Nanobody variants against a ClpS core domain protein

The target was an adaptor protein ClpS core domain-containing protein from unclassified Acidobacteriota.

Target sequence: MAGTTLDTDIDRSAKDDLSKLYHVIILNDDDHTFEYVIEMLQAIFGLPYATALAHTVEADSTGSSIVFTTTLKEAEHKRDQIHAYGPDWRLPHSRGSVAALVERAK

Starting nanobody, numbered sequentially like the target: QLQLVESGGGLVQAGGSMRLSCAASGSIIFKGFGWHRQAPGKQRELVAAIGRSKTLYDDSVKGRFTISRDNTKNTVYLQMNSLKVEDTAVYYCARGRISGGSPYLYWGQGTQVTVSS

Computed backbone of the complex, before any changes:
Amino acid sequence: MAGTTLDTDIDRSAKDDLSKLYHVIILNDDDHTFEYVIEMLQAIFGLPYATALAHTVEADSTGSSIVFTTTLKEAEHKRDQIHAYGPDWRLPHSRGSVAALVERAK
Amino acid sequence: QLQLVESGGGLVQAGGSMRLSCAASGSIIFKGFGWHRQAPGKQRELVAAIGRSKTLYDDSVKGRFTISRDNTKNTVYLQMNSLKVEDTAVYYCARGRISGGSPYLYWGQGTQVTVSS
Repeated sequence: MAGTTLDTDIDRSAKDDLSKLYHVIILNDDDHTFEYVIEMLQAIFGLPYATALAHTVEADSTGSSIVFTTTLKEAEHKRDQIHAYGPDWRLPHSRGSVAALVERAK
Repeated sequence: QLQLVESGGGLVQAGGSMRLSCAASGSIIFKGFGWHRQAPGKQRELVAAIGRSKTLYDDSVKGRFTISRDNTKNTVYLQMNSLKVEDTAVYYCARGRISGGSPYLYWGQGTQVTVSS
């Protein structure tokens, strides 16, 4: 486009919520071993072993654990990765992944 | 802060058995615990962990050690059978909490277990 300057106004309103944070929460079940949950958390979130173990024990002890806090889109992506991780090969009756939720942080 | 006091350690011959106790200063309901050990010159390592319904064991102790809890006595146990000389260590009861995205482990004072051949 010779001799023409484009004036573009990019609407940034779709990103207004990037300052808002969301928890990724795992739920306890009897369908996965501690070994599975630790391995899954390390693979998906890159957590150190001690941190993954602490979350795993917390989920079993209390019913749930907040394992990650991030933007909404990343939290939803991580939840989807958890749901895609599959059944626990150590348990013959394991039918799927650990259940996970995304919740707005306070 | 929940305080943890270990007891039950001592000297035992290889092949023997021993039970460690971890008495908590308050309710252990909805709390998870672990037994760790530290041999001379080695790093502290997890031996076993217990939540409400699940347990985890280090491979070196599977089939020989059993972690358990009595919520009415606010006590966590480690039953150690078929003891080996390499089980010699200070054993610590631990509770982990997560603060600021990182685990905080706090421990009792430890109890010495010595296995003689």

All structures and effects on binding described here were computed, not measured, and reflect how a structure prediction model judged the interface.

The first variant carried Gly101→Arg in the nanobody's CDR3, and predicted binding was greatly reduced. Gly101 had only grazed target Thr51, and with arginine there the nanobody could not be placed reliably on the target. A long, charged side chain may have lacked room, or the loop may have needed a backbone conformation that glycine adopts easily. The starting design remained the running best.

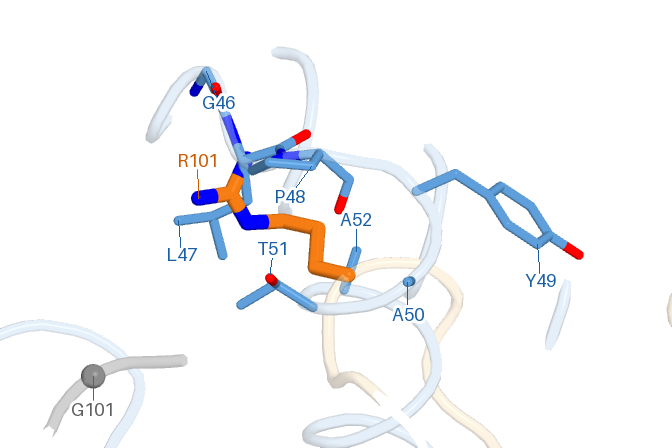
Gly101→Arg laid onto the earlier design's pose, with the old residue in gray, the new one in orange and target residues Gly46 to Ala52 in blue. Only one of the repeated predictions is pictured each time, with dashes for its possible hydrogen bonds; a bond that most other predictions lack is treated as absent in the text.

Leu56→Phe, in CDR2, ranked lower than the running best and was dropped. The leucine had rested against target Phe34 and Glu35, whereas the phenylalanine variant gave no dependable model of the complex. Both side chains are hydrophobic, so the loss probably came from the greater size or flat shape of the ring.

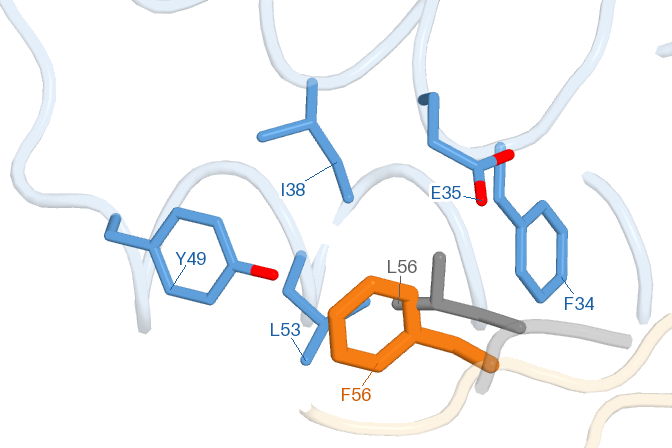
Leu56→Phe with target Phe34, Glu35, Ile38, Tyr49 and Leu53.

With Pro103→Gly in CDR3, predicted affinity fell. Pro103 had packed against target Ala50 and Thr51, and without it the binding arrangement became uncertain. Proline offers a compact nonpolar surface and also restricts the backbone. Glycine does neither, so lost packing and a looser loop could both have contributed. The proline was kept.

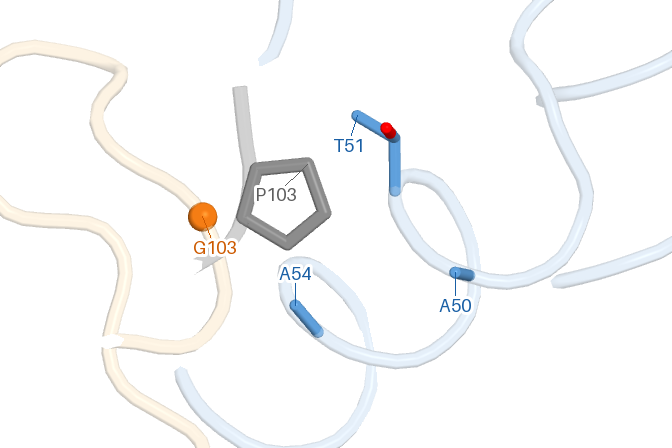
Pro103→Gly with target Ala50, Thr51 and Ala54.

The CDR2 mutation Ile50→Leu ranked far lower than the running best. Ile50 had made only marginal contact with target Val57, and the variant had no trustworthy pose, so the contacts did not explain a loss this large. The two residues are isomers that differ in where the side chain branches. Isoleucine's shape may have helped support CDR2 from within the nanobody, and it was retained.

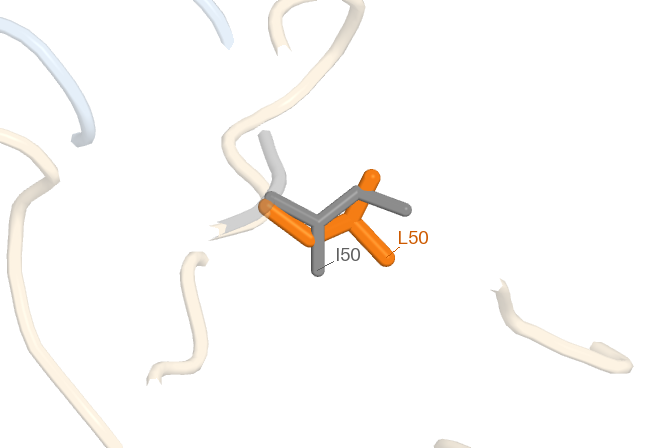
Ile50→Leu laid onto the earlier design's pose, with no target residue close enough to be drawn.

Ile98→Phe in CDR3 reduced predicted binding, leaving the starting design in place. The isoleucine had lain against Ala54 and His55 on a target helix. With phenylalanine the modelled complex was too uncertain for new contacts to be read, but a rigid aromatic ring plausibly fitted this helix surface less well than a smaller, branched side chain.

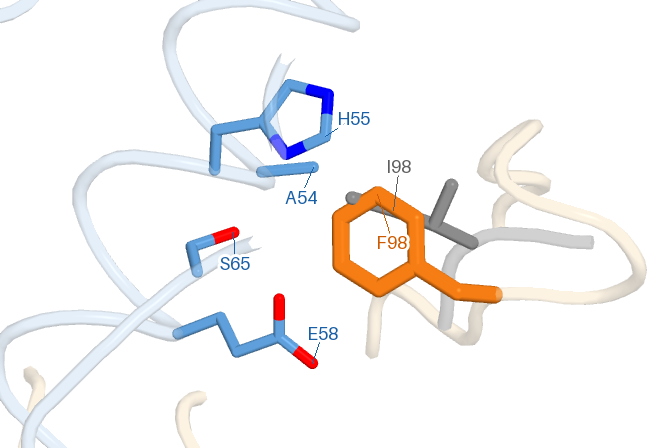
Ile98→Phe with target Ala54, His55, Glu58 and Ser65.

Phe30→Gly in CDR1 improved predicted binding, and this variant became the running best. Position 30 only skimmed target Ser61 and Thr62 both before and after the mutation, so no new contact accounted for the gain. The bulky ring may have been a poor neighbor for these small polar residues, or glycine may have let CDR1 settle more comfortably.

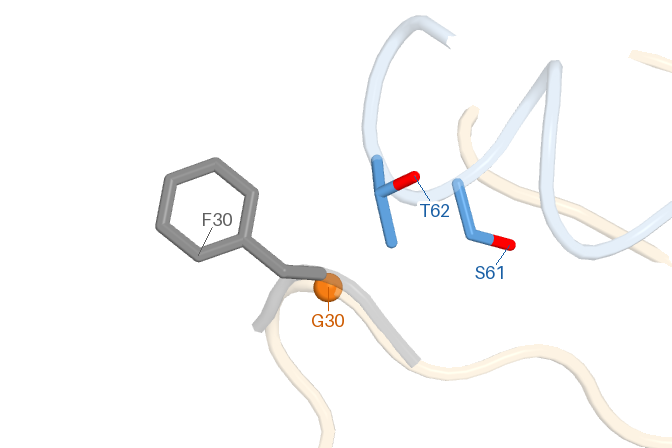
Phe30→Gly with target Ser61 and Thr62.

On that background, Pro103→Asp caused a steep fall in predicted affinity and was discarded. The proline's packing against target Ala50 and Thr51 gave way to a complex that could not be modelled with confidence. Like glycine, aspartate removed the ring and its restraint on the backbone. It also brought a charge that is costly to shield from water, which may be why it was penalized more heavily.

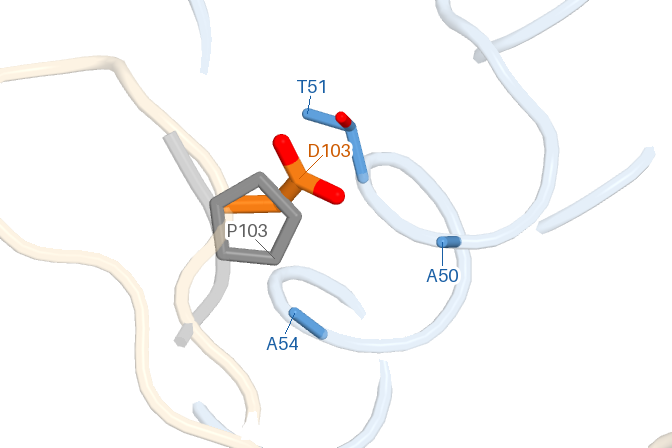
Pro103→Asp with target Ala50, Thr51 and Ala54.

Gly96→Leu, near the start of CDR3, ranked higher than the running best. Glycine had made no consistent contact with the target, while leucine reached across to target Leu53. The likely benefit was added hydrophobic packing on the same helix that nanobody Ile98 and Pro103 already touched. Leu96 was carried forward together with Gly30.

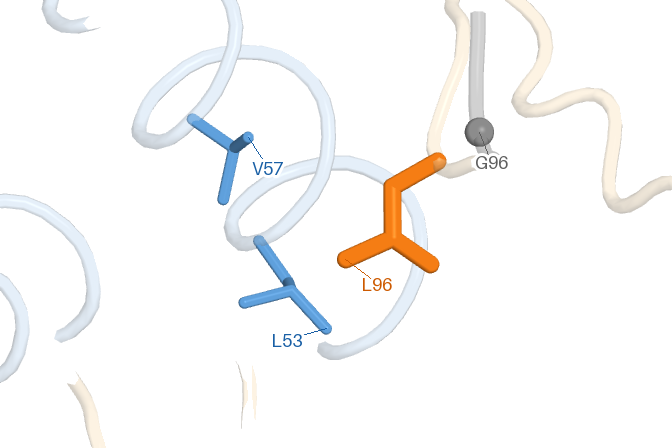
Gly96→Leu with target Leu53 and Val57.

When CDR1 received Gly32→Tyr, predicted binding was sharply reduced. In the running best, Gly32 lightly touched target Val57 and Ser61, and in the starting design its backbone had hydrogen-bonded to that serine. No reliable pose emerged for the tyrosine variant. With the backbone so near the target, there was probably no space for a large ring, and the glycine stayed.

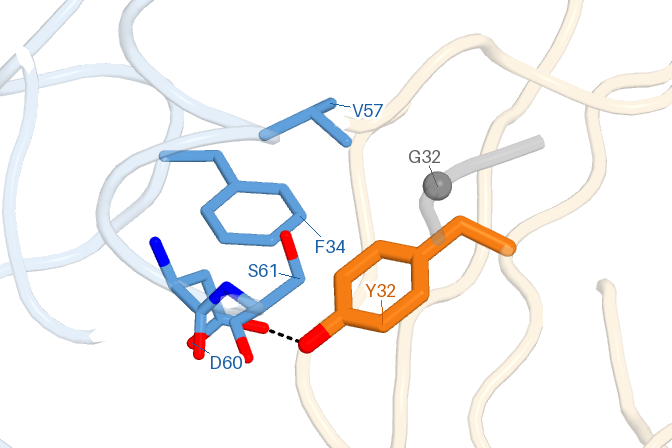
Gly32→Tyr with target Phe34, Val57, Asp60 and Ser61.

Lys54→Trp in CDR2 ranked far below the running best and was not kept. Lys54 had hydrogen-bonded to target Asn28 and to the backbone of target Asp29 and His32. It had also packed against target Phe34 and Asp60, with its own backbone bonded to Asp60. The tryptophan variant could not be positioned with any certainty. Lysine seemed well matched to this site because its slender carbon chain can lie along nonpolar surface while its amino group donates several hydrogen bonds into the target loop. A broad indole ring with a single donor could hardly do the same.

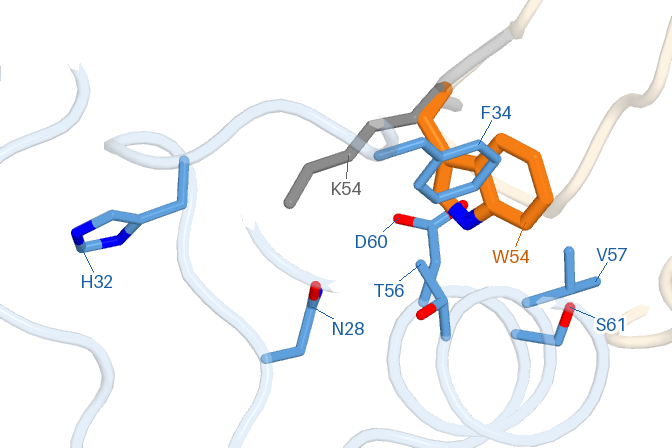
Lys54→Trp laid onto the earlier design's pose, with target residues including Asn28, His32, Phe34 and Asp60.

After Arg97→Glu in CDR3, predicted affinity rose, and the mutation joined Gly30 and Leu96 in the running best. Neither arginine nor glutamate did more than brush target Ala54, but the neighboring nanobody residue, Ile98, gained packing against target Glu58. The effect may therefore have been indirect, through a small shift of the loop. The glutamate formed no salt bridge with the target, so direct charge pairing did not explain it.

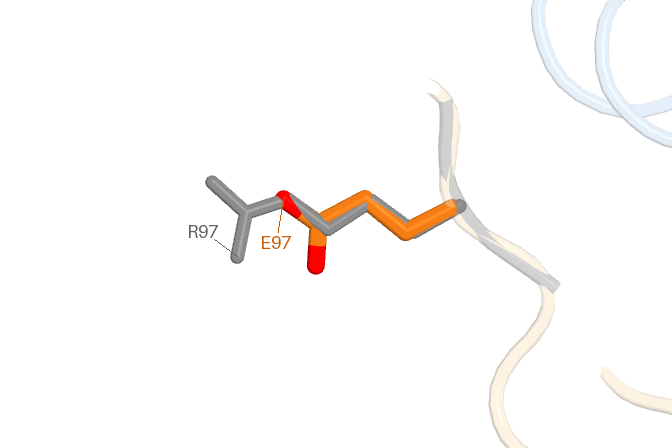
Arg97→Glu, with no target residue near enough to be drawn.

Ile98→Asn strongly reduced predicted binding and was set aside. By then Ile98 lay against target Ala54, His55 and Glu58. Asparagine still packed against His55 and added a hydrogen bond to it, but lost the packing with Ala54 and Glu58. The new bond apparently did not repay that loss, perhaps because an amide must give up bonds to water in order to form it.

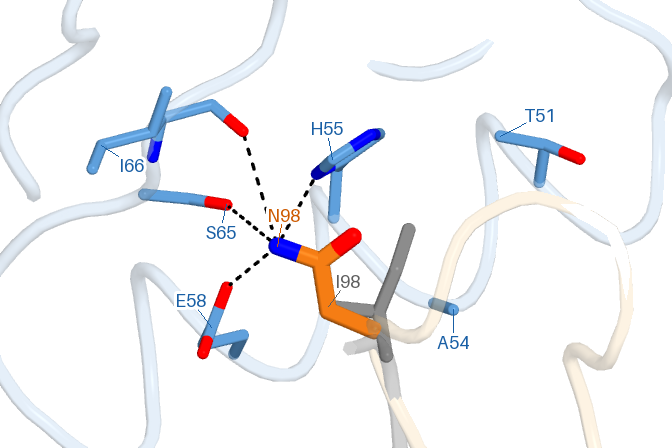
Ile98→Asn with target residues including Ala54, His55 and Glu58.

The next variant combined Lys31→Glu in CDR1 with Leu96→Gln in CDR3, and it ranked higher, so both mutations entered the running best. Position 31 stayed at the fringe of the interface, just touching target Ser61. At position 96, leucine's contact with target Leu53 was replaced by glutamine packing against target Ala54 and Val57. The nanobody's framework residue Leu46 also lost its contact with Leu53. Glutamine can pack through its methylene groups while leaving its amide available to water, which may have suited this spot. Because neither mutation was tried alone, the gain could not be assigned to either one.

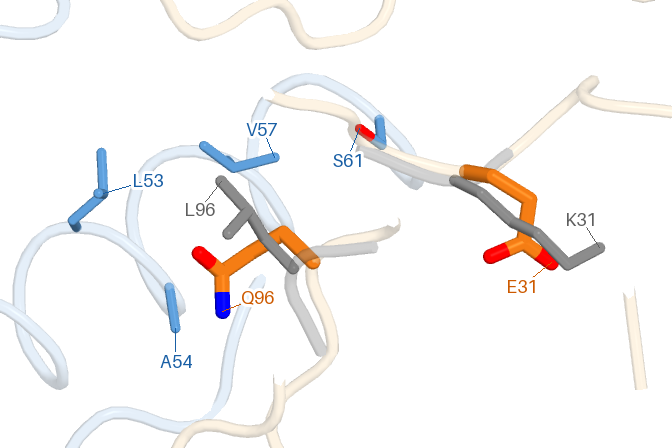
Lys31→Glu and Leu96→Gln with target Leu53, Ala54, Val57 and Ser61.

Gly51→Ala in CDR2 lowered predicted affinity. Gly51 had made glancing contact with target Phe34, Val57, Asp60 and Ser61. Alanine packed against Phe34, Val57 and Asp60, and nanobody Arg52 gained a hydrogen bond to the backbone of target Asp60. These added contacts did not explain the lower rank. Even a methyl group may have crowded this close approach or strained the turn leading to nanobody Lys54. The running best kept its glycine.

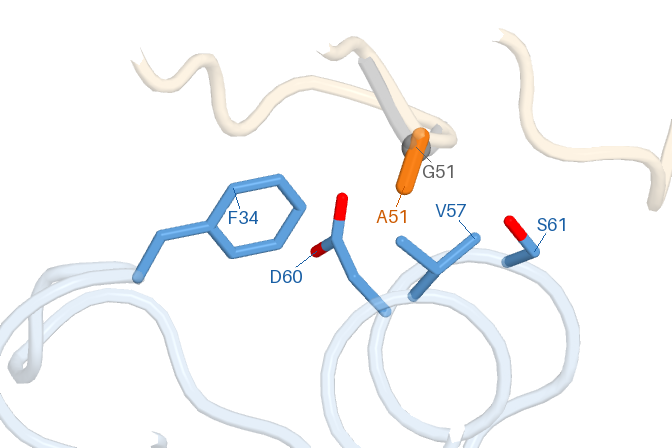
Gly51→Ala with target Phe34, Val57, Asp60 and Ser61.

Ser53→Arg, also in CDR2, left predicted binding essentially unchanged. Serine and arginine both hydrogen-bonded to target Asp60 through the nanobody backbone, an interaction that need not depend on the side chain. Although Asp60 is acidic, the arginine formed no salt bridge with it and presumably pointed toward solvent. The mutation was not carried forward.

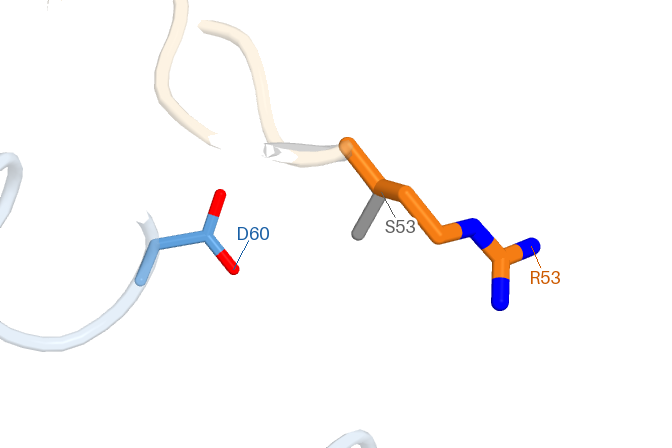
Ser53→Arg with target Asp60.

A variant pairing Gln96→Gly with Ile98→Phe in CDR3 ranked far lower than the running best. Position 96 lost its packing against target Ala54 and Val57 and had no lasting contact left. Phe98 kept target His55 and picked up Thr51, but gave up Ala54 and Glu58. A regained hydrogen bond from the backbone of nanobody Gly32 to target Ser61 did not make up the difference. Both mutations probably contributed, since glycine at 96 had earlier ranked below leucine and phenylalanine at 98 below isoleucine, but their shares here could not be separated.

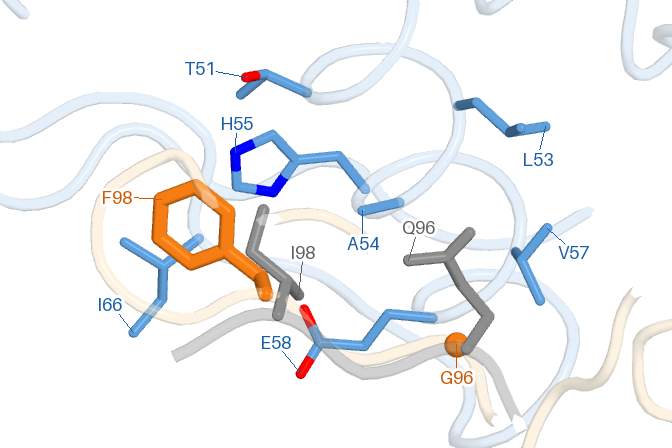
Gln96→Gly and Ile98→Phe with target residues including Thr51, Ala54, His55, Val57 and Glu58.

The best design overall carried Phe30→Gly, Lys31→Glu, Gly96→Gln and Arg97→Glu relative to the starting nanobody. It ranked far higher than the start, and its interface was predicted with confidence.

Final nanobody: QLQLVESGGGLVQAGGSMRLSCAASGSIIGEGFGWHRQAPGKQRELVAAIGRSKTLYDDSVKGRFTISRDNTKNTVYLQMNSLKVEDTAVYYCARQEISGGSPYLYWGQGTQVTVSS

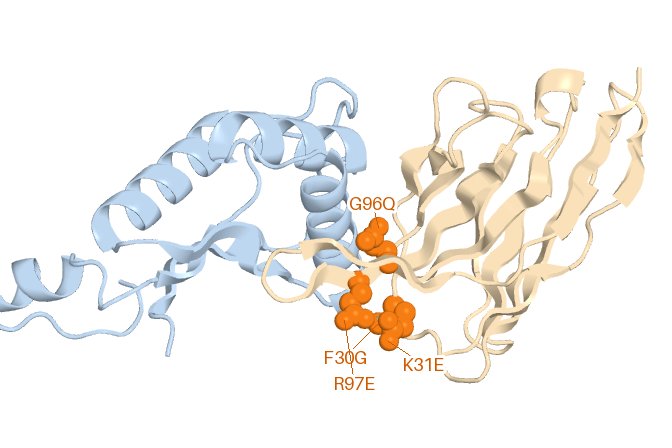
The whole final complex, with the target in pale blue, the nanobody in pale orange and the side chains that differ from the start as orange spheres.

The predictions favored a binder that held this target with both CDR2 and CDR3. In CDR2, Lys54 supplied a long, slim hydrogen-bond donor for the target loop at Asn28, Asp29 and His32, and the backbone of nanobody residues 52 to 54 bonded to target Asp60. Nanobody Leu56 gave target Phe34 and Glu35 an aliphatic partner of moderate size. Framework Lys62 formed a salt bridge with target Glu35, although no variant tested its importance.

In CDR3, the predictions favored side chains that lay along the target helix from Ala50 to Glu58. These were a rigid proline at 103, a branched hydrophobic isoleucine at 98, and a residue at 96 long enough to reach the helix, either leucine or, alongside Glu31, glutamine. At the edge of the nanobody's interface, glycine was preferred to phenylalanine at 30 and glutamate to arginine at 97, while position 53 accepted arginine without predicted benefit.

The changes the predictions disfavored were added bulk at nanobody Gly32, Gly51 and Gly101, aromatic rings at 54, 56 and 98, asparagine at 98, and glycine or aspartate in place of Pro103. Even the conservative Ile50→Leu carried a large predicted cost. Extra contacts or a new hydrogen bond did not by themselves raise predicted affinity, and the higher-ranked variants all left the central CDR2 residues, Ile98 and Pro103 intact while changing positions around them.